# Side-chain replacements in an antibody Fv directed at Rof

The starting design was an antibody Fv modelled against Rof, a transcriptional antiterminator from Gammaproteobacteria.

Target sequence: MSDNPYQPIACGLHESYQYAVMSRTRLNLTWRDDAGQIHQARVLPIDVVTRNKAEYLIVRDPSGEALTVRLDRILGVINLTTGKNLE

Starting design: VH: QVQLVQSGAEVKKPGSSVKVSCKASGYTFTDYSLSWVRQAPGQGLEYLGIINTLFGIANYNEKFKGRVTITADKSTSTAYMELSSLRSEDTAVYYCARMYDEPSEDPDDKDVWGQGTMVTVSS VL: DVVMTQSPLSLPVTLGQPASISCRSSQSLLDDNGDNILYWFQQRPGQSPRRLIYKASNLDSGVPDRFSGSGSGTDFTLKISRVEAEDVGVYYCMQGLTLPYTFGQGTKLEIK

This is the structural model for those sequences.
């Protein structure tokens, strides 16, 4: 599958990621990679960054490896502290 | 009042499939994930997986990947767990649950378990 | 998978006496925030499980204060200071640090 240009996400959802970083909230993250493959992992969000006109969530998996996920490629998020789905 | 109500007991033959339902009420279904757990007679609890009910994508225990499918129907506020290629060791009570890591001050943000569904696999 | 090991598996106790249940994990349950992602559940006869303790040592809402949890890393303990008749059931520890979540084998508490 081809890479699509970045499409900004809703401000409220962006703020939810920022809050999760600040509060160190564990997430179950589902996302699509550049090749179109779906991934799921339990992650700790570390930062939200902007580069090259796109926004990314930086996360750490349980093994300690860092992952970078473009925000518009995130397909679903569960807040593992509350069990709530982020939207 | 928040409730999870499951479908009734089932008796199945080896090699068949079973689909257990879990109907949520008393809250907005898509706000919370749902987990599935089973318990064989006289044995402990075993985690099957969790579904993001808003998106409809599940995460599975690898032990059951390929045999278990967890889905959600937003229009009926109902989650489903289907287990295929049944064996006698799949005889268990199957639970759905809305589980949290910690309680909140919101009374609607609490653990809720379904009543359980007995699935018996016998020839 | 993280293996959770409980002991004892059977625990007969006299009413009013203390009870103690051990849970050991095959790897540390300490997360990046310094929390131990370990939970204790109670299952009374004929009922669905009920969470008692979250994050190793915190009492859940409505749980009597005769229950307590302790431990860190790989070794955890659930204690009941004075066992009551309503405490009969099976107790499970569960790790929630990594998927799939895994449970201990259970400890059956009975009044002798």
């Amino acid at each position: 599958m081809s890479d699509n240009p970045y499409q900004p996400i809703a401000c409220g959802l962006h703020e939810s990621y920022q809050y999760a970083v600040m509060s160190r909230t564990r997430l179950n993250l589902t996302w699509r990679d550049d090749a179109g493959q779906i991934h799921q992992a339990r992650v700790l969000p570390i930062d939200v960054v902007t580069r090259n006109k796109a926004e990314y969530l930086i996360v750490r998996d349980p093994s300690g490896e860092a992952l970078t996920v473009r925000l518009d490629r995130i397909l679903g998020v569960i807040n593992l502290t509350t069990g709530k789905n982020l939207e | 009042q928040v409730q999870l109500v499951q479908s009734g007991a089932e008796v199945k033959k080896p090699g068949s499939s079973v689909k257990v339902s879990c109907k949520a009420s008393g809250y907005t279904f898509t706000d919370y994930s749902l987990s599935w757990v089973r318990q064989a007679p006289g044995q402990g609890l075993e985690y099957l997986g969790i579904i993001n009910t808003l998106f409809g994508i599940a995460n599975y225990n690898e032990k059951f990947k390929g045999r278990v499918t967890i889905t959600a129907d937003k229009s009926t506020s109902t989650a489903y767990m289907e287990l295929s290629s049944l064996r006698s060791e799949d005889t268990a009570v199957y639970y759905c649950a809305r589980m949290y890591d910690e309680p909140s001050e919101d009374p609607d943000d609490k653990d809720v378990w379904g009543q359980g569904t007995m699935v018996t696999v016998s020839s | 998978d993280v293996v959770m090991t409980q002991s004892p598996l059977s625990l007969p106790v006299t009413l009013g006496q203390p009870a103690s249940i051990s849970c050991r994990s095959s790897q540390s349950l300490l997360d990046d925030n310094g929390d131990n992602i370990l939970y204790w559940f109670q299952q009374r006869p004929g009922q669905s499980p009920r969470r008692l303790i979250y994050k190793a040592s915190n009492l859940d809402s409505g749980v009597p204060d005769r229950f307590s949890g302790s431990g860190s890393g790989t070794d955890f303990t659930l204690k009941i200071s004075r066992v009551e008749a309503e405490d009969v059931g099976v107790y499970y520890c569960m790790q929630g640090l990594t998927l799939p979540y895994t449970f201990g084998q259970g400890t059956k508490l009975e009044i002798k």

Every structure and binding effect described here was computed, not measured. Binder residues carry H: or L: for the heavy or light chain, target residues have no prefix, and numbering is sequential along each chain.

The heavy chain lay along the target's C-terminal stretch. H:Asp31 and H:Ser33 paired backbones with Asn85 and Gly83, H:Asn52 reached the backbone of Val77, and H:Asp101 and H:Asp109 formed salt bridges with Arg26 and Lys84. The light chain faced Arg24, Arg26, Arg42 and Leu44.

## 1. L:Asn33 to glutamine

Changing light-chain asparagine 33 to glutamine left predicted affinity essentially unchanged. In CDR-L1, the asparagine had hydrogen-bonded to Arg24, including its backbone. The longer amide still touched Arg24 but bonded to Arg26 instead and reached Leu44, apparently an even trade. The starting design was retained.

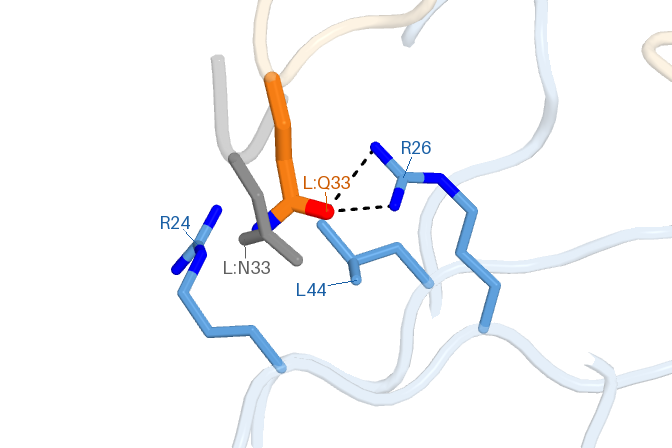
L:Asn33 (gray) to glutamine (orange), with target Arg24, Arg26 and Leu44 in blue. Dashes in these pictures mark polar contacts in a single prediction; the description keeps to bonds found in a majority of the models.

## 2. H:Tyr100 to methionine

As for heavy-chain tyrosine 100 to methionine, the Fv was predicted to bind about as well as before, and the replacement was not kept. Both side chains rested against Thr82 from CDR-H3, suggesting that the aromatic ring was dispensable. The backbone hydrogen bond between H:Glu102 and Thr81 disappeared without evident cost.

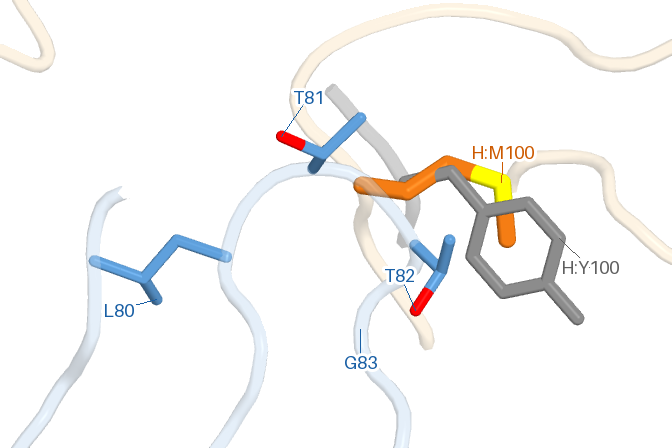
H:Tyr100 to methionine, beside target Leu80, Thr81, Thr82 and Gly83.

## 3. H:Glu102 to histidine

Set against the best design so far, heavy-chain glutamate 102 to histidine gave inferior predicted binding and was dropped. The CDR-H3 glutamate had lain against Thr81, backbone bonded to backbone. The variant could not be placed reliably on the target, so its contacts offered no explanation.

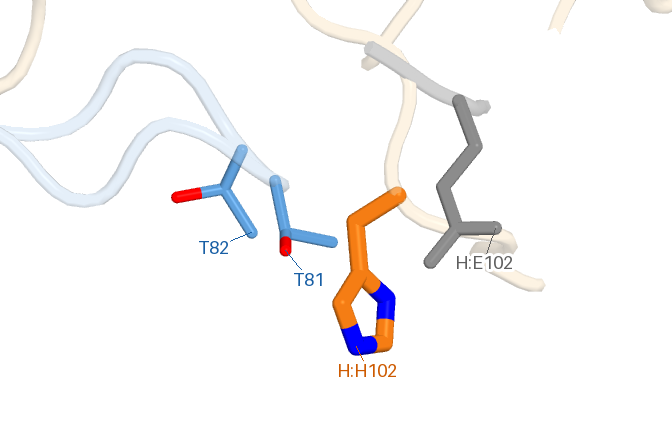
H:Glu102 to histidine, overlaid on the earlier design's pose, near target Thr81 and Thr82.

## 4. L:Asp32 to arginine

With light-chain aspartate 32 changed to arginine, modelled binding stayed level. This CDR-L1 position gave up its contact with Leu44 and brought a positive charge near Arg60. I would have expected repulsion, but flexible side chains may have softened it. The aspartate stayed.

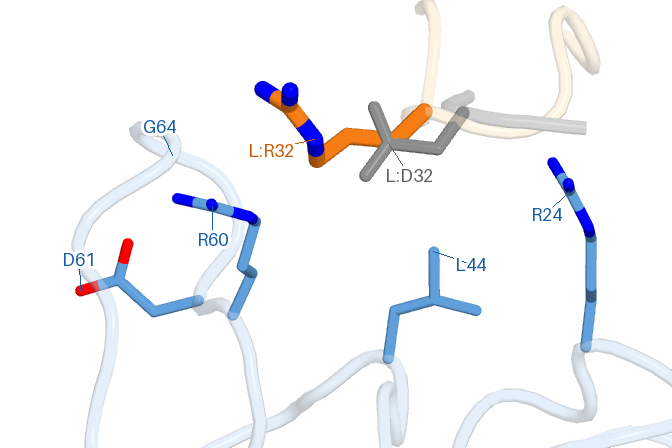
L:Asp32 to arginine, with target Arg24, Leu44, Arg60 and Asp61.

## 5. H:Asn52 to arginine

As I read it, heavy-chain asparagine 52 to arginine was a large loss for predicted binding. From CDR-H2, the asparagine had hydrogen-bonded to the Val77 backbone while nestling against Ile78 and Asn85. Arginine was probably too long to do the same, though no dependable model of the complex emerged to show it. It was rejected.

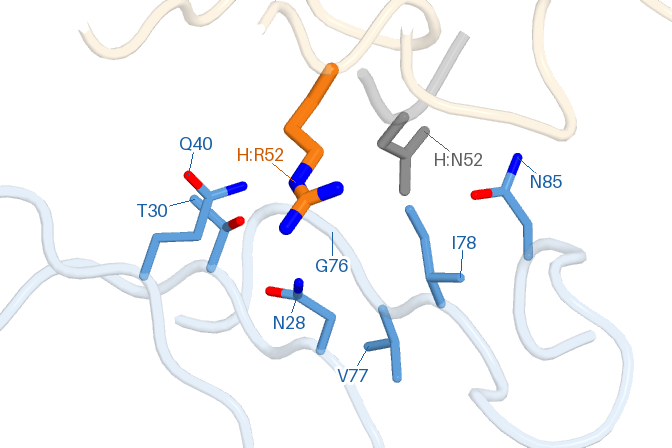
H:Asn52 to arginine, among target residues including Val77, Ile78 and Asn85.

## 6. H:Ser33 to threonine

With the starting design still the baseline, heavy-chain serine 33 to threonine sharply lowered predicted affinity. This CDR-H1 serine had touched Ile78 and held the Gly83 backbone through both its own backbone and its hydroxyl. Threonine keeps a hydroxyl, so I suspected crowding by the extra methyl group, although the variant's placement was uncertain. Serine remained.

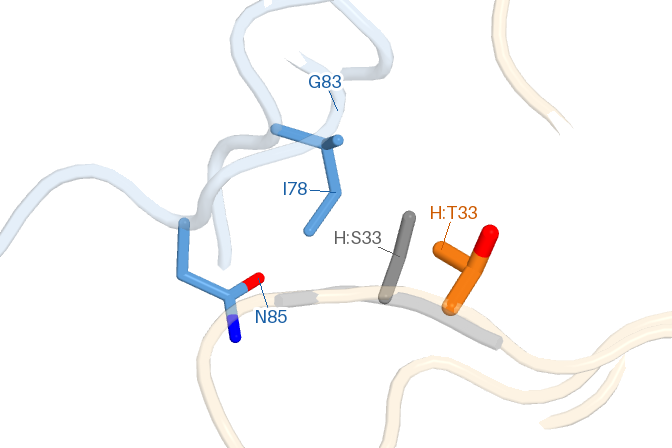
H:Ser33 to threonine, with target Ile78, Gly83 and Asn85.

## 7. L:Asn33 to glycine

Changing light-chain asparagine 33 to glycine made no real difference to computed affinity, and it was not carried forward. The Arg24 contacts vanished, leaving only a graze against Arg26. Elsewhere, L:Ile37 met Arg42 and H:Asp101 lost its backbone bond to Thr81. Together with the glutamine design, this suggested that the hydrogen bonds to Arg24 contributed little.

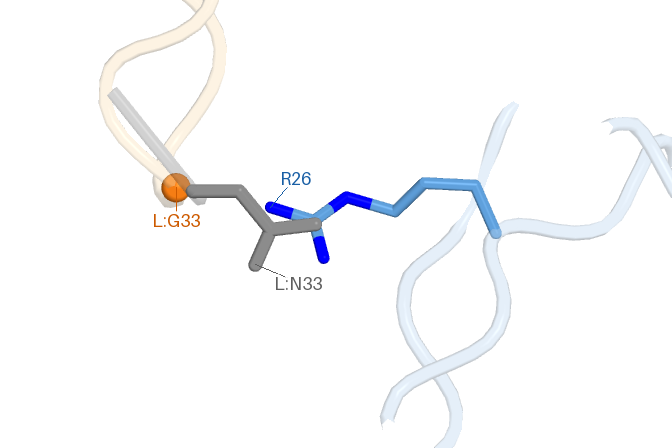
L:Asn33 to glycine near target Arg26, with the earlier binder superimposed on the new pose.

## 8. H:Ser33 to histidine

As for heavy-chain serine 33 to histidine, the Fv ended up binding far worse in the prediction, and the design was discarded. No trustworthy arrangement replaced the serine's fit against Ile78 and Gly83. As with threonine, the likeliest reading was too little room for a larger side chain.

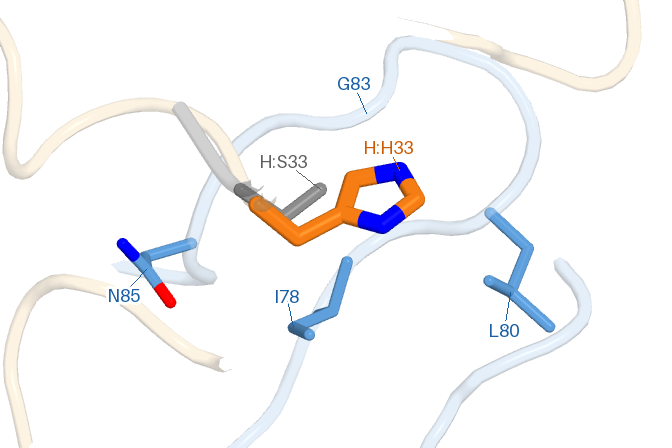
H:Ser33 to histidine, with target Ile78, Leu80, Gly83 and Asn85.

## 9. H:Tyr100 to threonine

Compared with the starting design, heavy-chain tyrosine 100 to threonine showed superior predicted binding and became the best design so far. Like methionine, threonine preserved the Thr82 contact while H:Glu102 lost its backbone bond to Thr81. The contacts therefore did not explain the gain; perhaps a short, branched residue suited the loop's shape better.

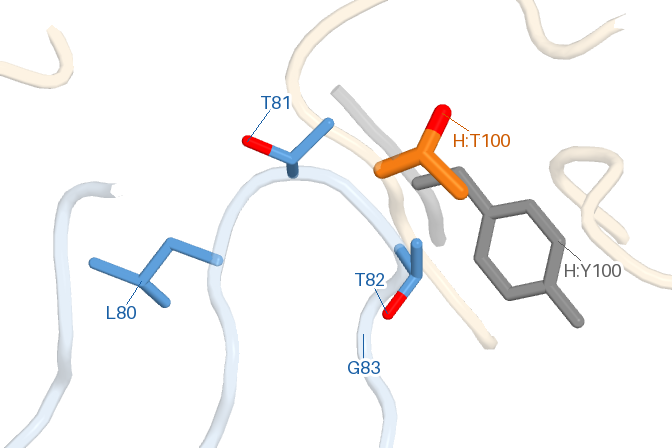
H:Tyr100 to threonine, beside target Leu80, Thr81, Thr82 and Gly83.

## 10. L:Tyr101 to aspartate

With light-chain tyrosine 101 to aspartate added to that design, predicted binding rose greatly. The CDR-L3 tyrosine had only brushed Arg42 and Leu80, whereas aspartate formed a salt bridge with Arg42, plausibly a much better match for this basic surface.

The effects spread: H:Asn59 gained hydrogen bonds to Asn28 and Thr30, and the H:Tyr60 backbone bonded to Gln40. Arg26 lost its salt bridge with L:Asp31, but also its close approach to the like-charged L:Lys55. These shifts may have contributed too. The replacement was carried forward.

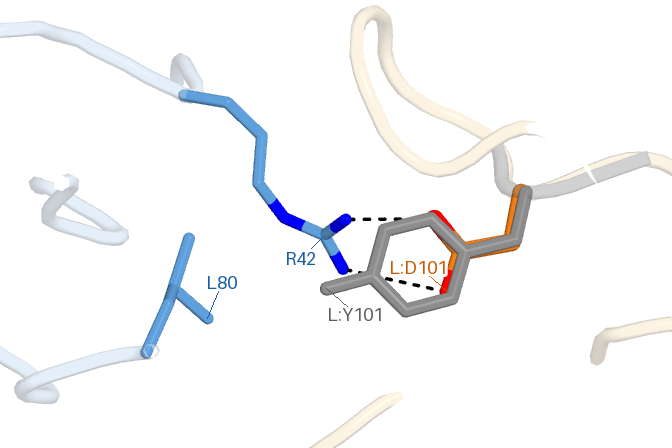
L:Tyr101 to aspartate, with target Arg42 and Leu80.

## 11. L:Leu99 to phenylalanine

To my eye, light-chain leucine 99 to phenylalanine was a gain for predicted binding, and it joined H:Thr100 and L:Asp101. In CDR-L3, leucine had contacted Gln40, Ala41 and Arg42. The ring lay against just Gln40 and Arg42, whose planar side-chain ends may favor an aromatic face. The gain came despite H:Asn59 and H:Tyr60 losing hydrogen bonds to Gln40.

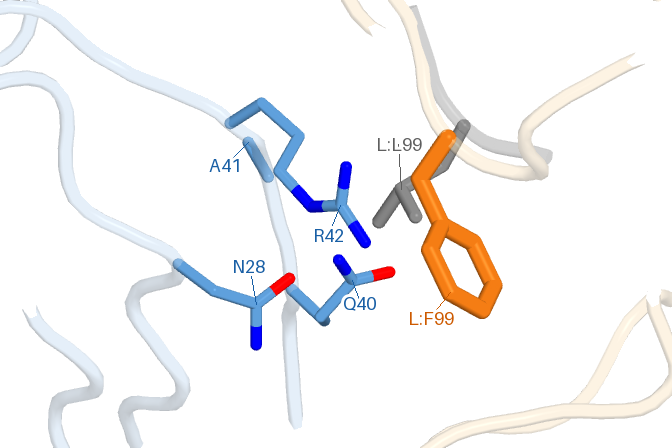
L:Leu99 to phenylalanine, with target Asn28, Gln40, Ala41 and Arg42.

## 12. H:Asn52 to lysine

Relative to the best design so far, heavy-chain asparagine 52 to lysine lowered predicted affinity severely and was rejected. Lysine found hydrogen bonds to Asn28 and Thr30, and H:Phe55 gained contact with Leu75 and Gly76. However, the Val77 backbone bond was gone, H:Ser33 lost its hydroxyl bond to Gly83, and H:Ile50 left Ile78. As with arginine, a long cation seemed incompatible with the close fit here.

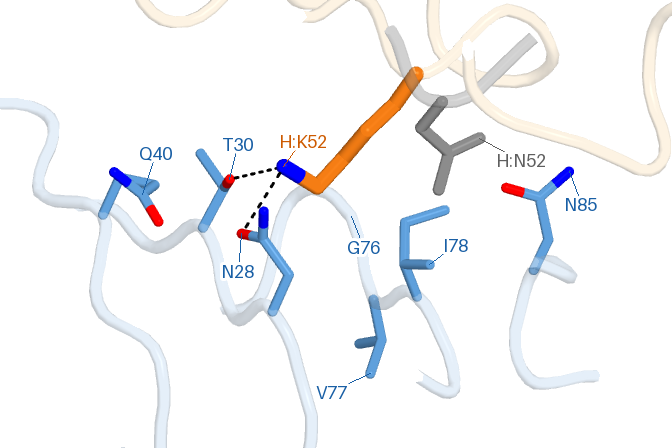
H:Asn52 to lysine, among target residues including Asn28, Thr30, Val77 and Ile78.

## 13. H:Asp101 to glutamate

Changing heavy-chain aspartate 101 to glutamate left expected affinity about where it was. The CDR-H3 residue kept its Arg26 salt bridge and its backbone bonds to Leu80 and Thr81, which probably explained the tolerance. Packing against Thr81 was lost, while the L:Leu97 backbone gained a bond to Arg26. Aspartate was retained.

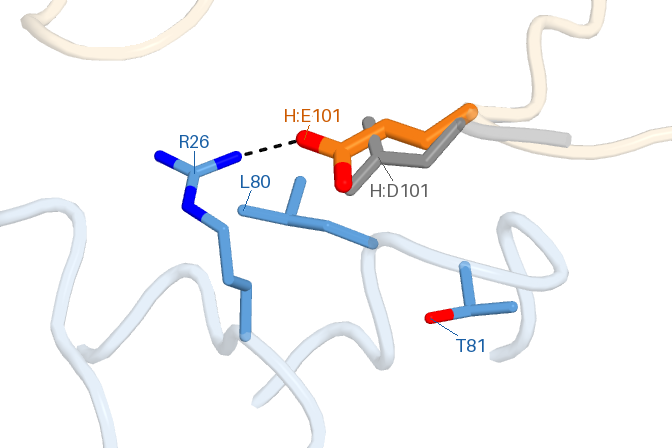
H:Asp101 to glutamate, with target Arg26, Leu80 and Thr81.

## 14. L:Gly96 to glutamate

As for light-chain glycine 96 to glutamate, the Fv was modelled to bind about as well as before, so glycine stayed. This CDR-L3 position kept its backbone bonds to Arg26 and Arg42 and added salt bridges to both, while H:Glu102 regained its Thr81 backbone bond. Both arginines already had acidic partners, so another carboxylate may only have repaid the cost of shedding its water.

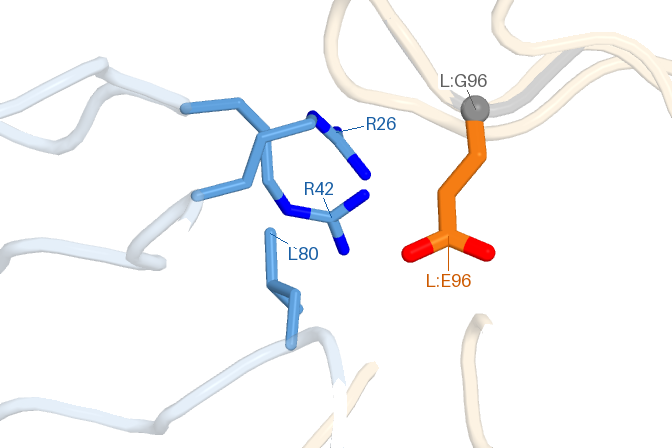
L:Gly96 to glutamate, with target Arg26, Arg42 and Leu80.

## 15. L:Phe99 to tryptophan

Set against the best design so far, light-chain phenylalanine 99 to tryptophan was indistinguishable in predicted binding and was not adopted. The indole maintained contact with Gln40 and Arg42 and added a hydrogen bond to Gln40. Phenylalanine apparently already supplied the useful aromatic surface.

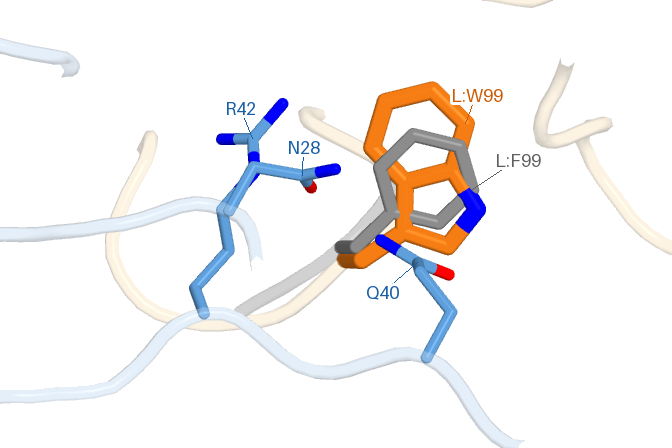
L:Phe99 to tryptophan, with target Asn28, Gln40 and Arg42.

## The final design and what Rof wants

The best design overall combined heavy-chain tyrosine 100 to threonine with light-chain tyrosine 101 to aspartate and leucine 99 to phenylalanine. Its interface was confidently modelled, and its predicted binding was far better than the starting design's.

Final design: VH: QVQLVQSGAEVKKPGSSVKVSCKASGYTFTDYSLSWVRQAPGQGLEYLGIINTLFGIANYNEKFKGRVTITADKSTSTAYMELSSLRSEDTAVYYCARMTDEPSEDPDDKDVWGQGTMVTVSS VL: DVVMTQSPLSLPVTLGQPASISCRSSQSLLDDNGDNILYWFQQRPGQSPRRLIYKASNLDSGVPDRFSGSGSGTDFTLKISRVEAEDVGVYYCMQGLTFPDTFGQGTKLEIK

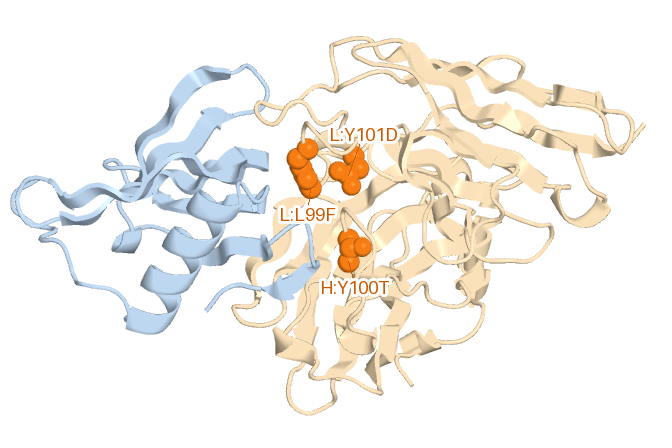
The final complex, with the target pale blue, the binder pale orange and the replaced side chains as orange spheres.

The predictions favored a close heavy-chain fit along target Val77 to Asn85, with a small serine at H:33 and a compact asparagine at H:52 bonding to the target's backbone. They preferred threonine to tyrosine or methionine at H:100, and accepted either acid at H:101 opposite Arg26. On the light chain, they favored aspartate at L:101 to meet Arg42 and an aromatic ring at L:99 against Gln40 and Arg42.

They argued against extra bulk at H:33, long basic residues at H:52 and histidine at H:102. The replacements at L:32, L:33 and L:96 made little difference, even where they added salt bridges.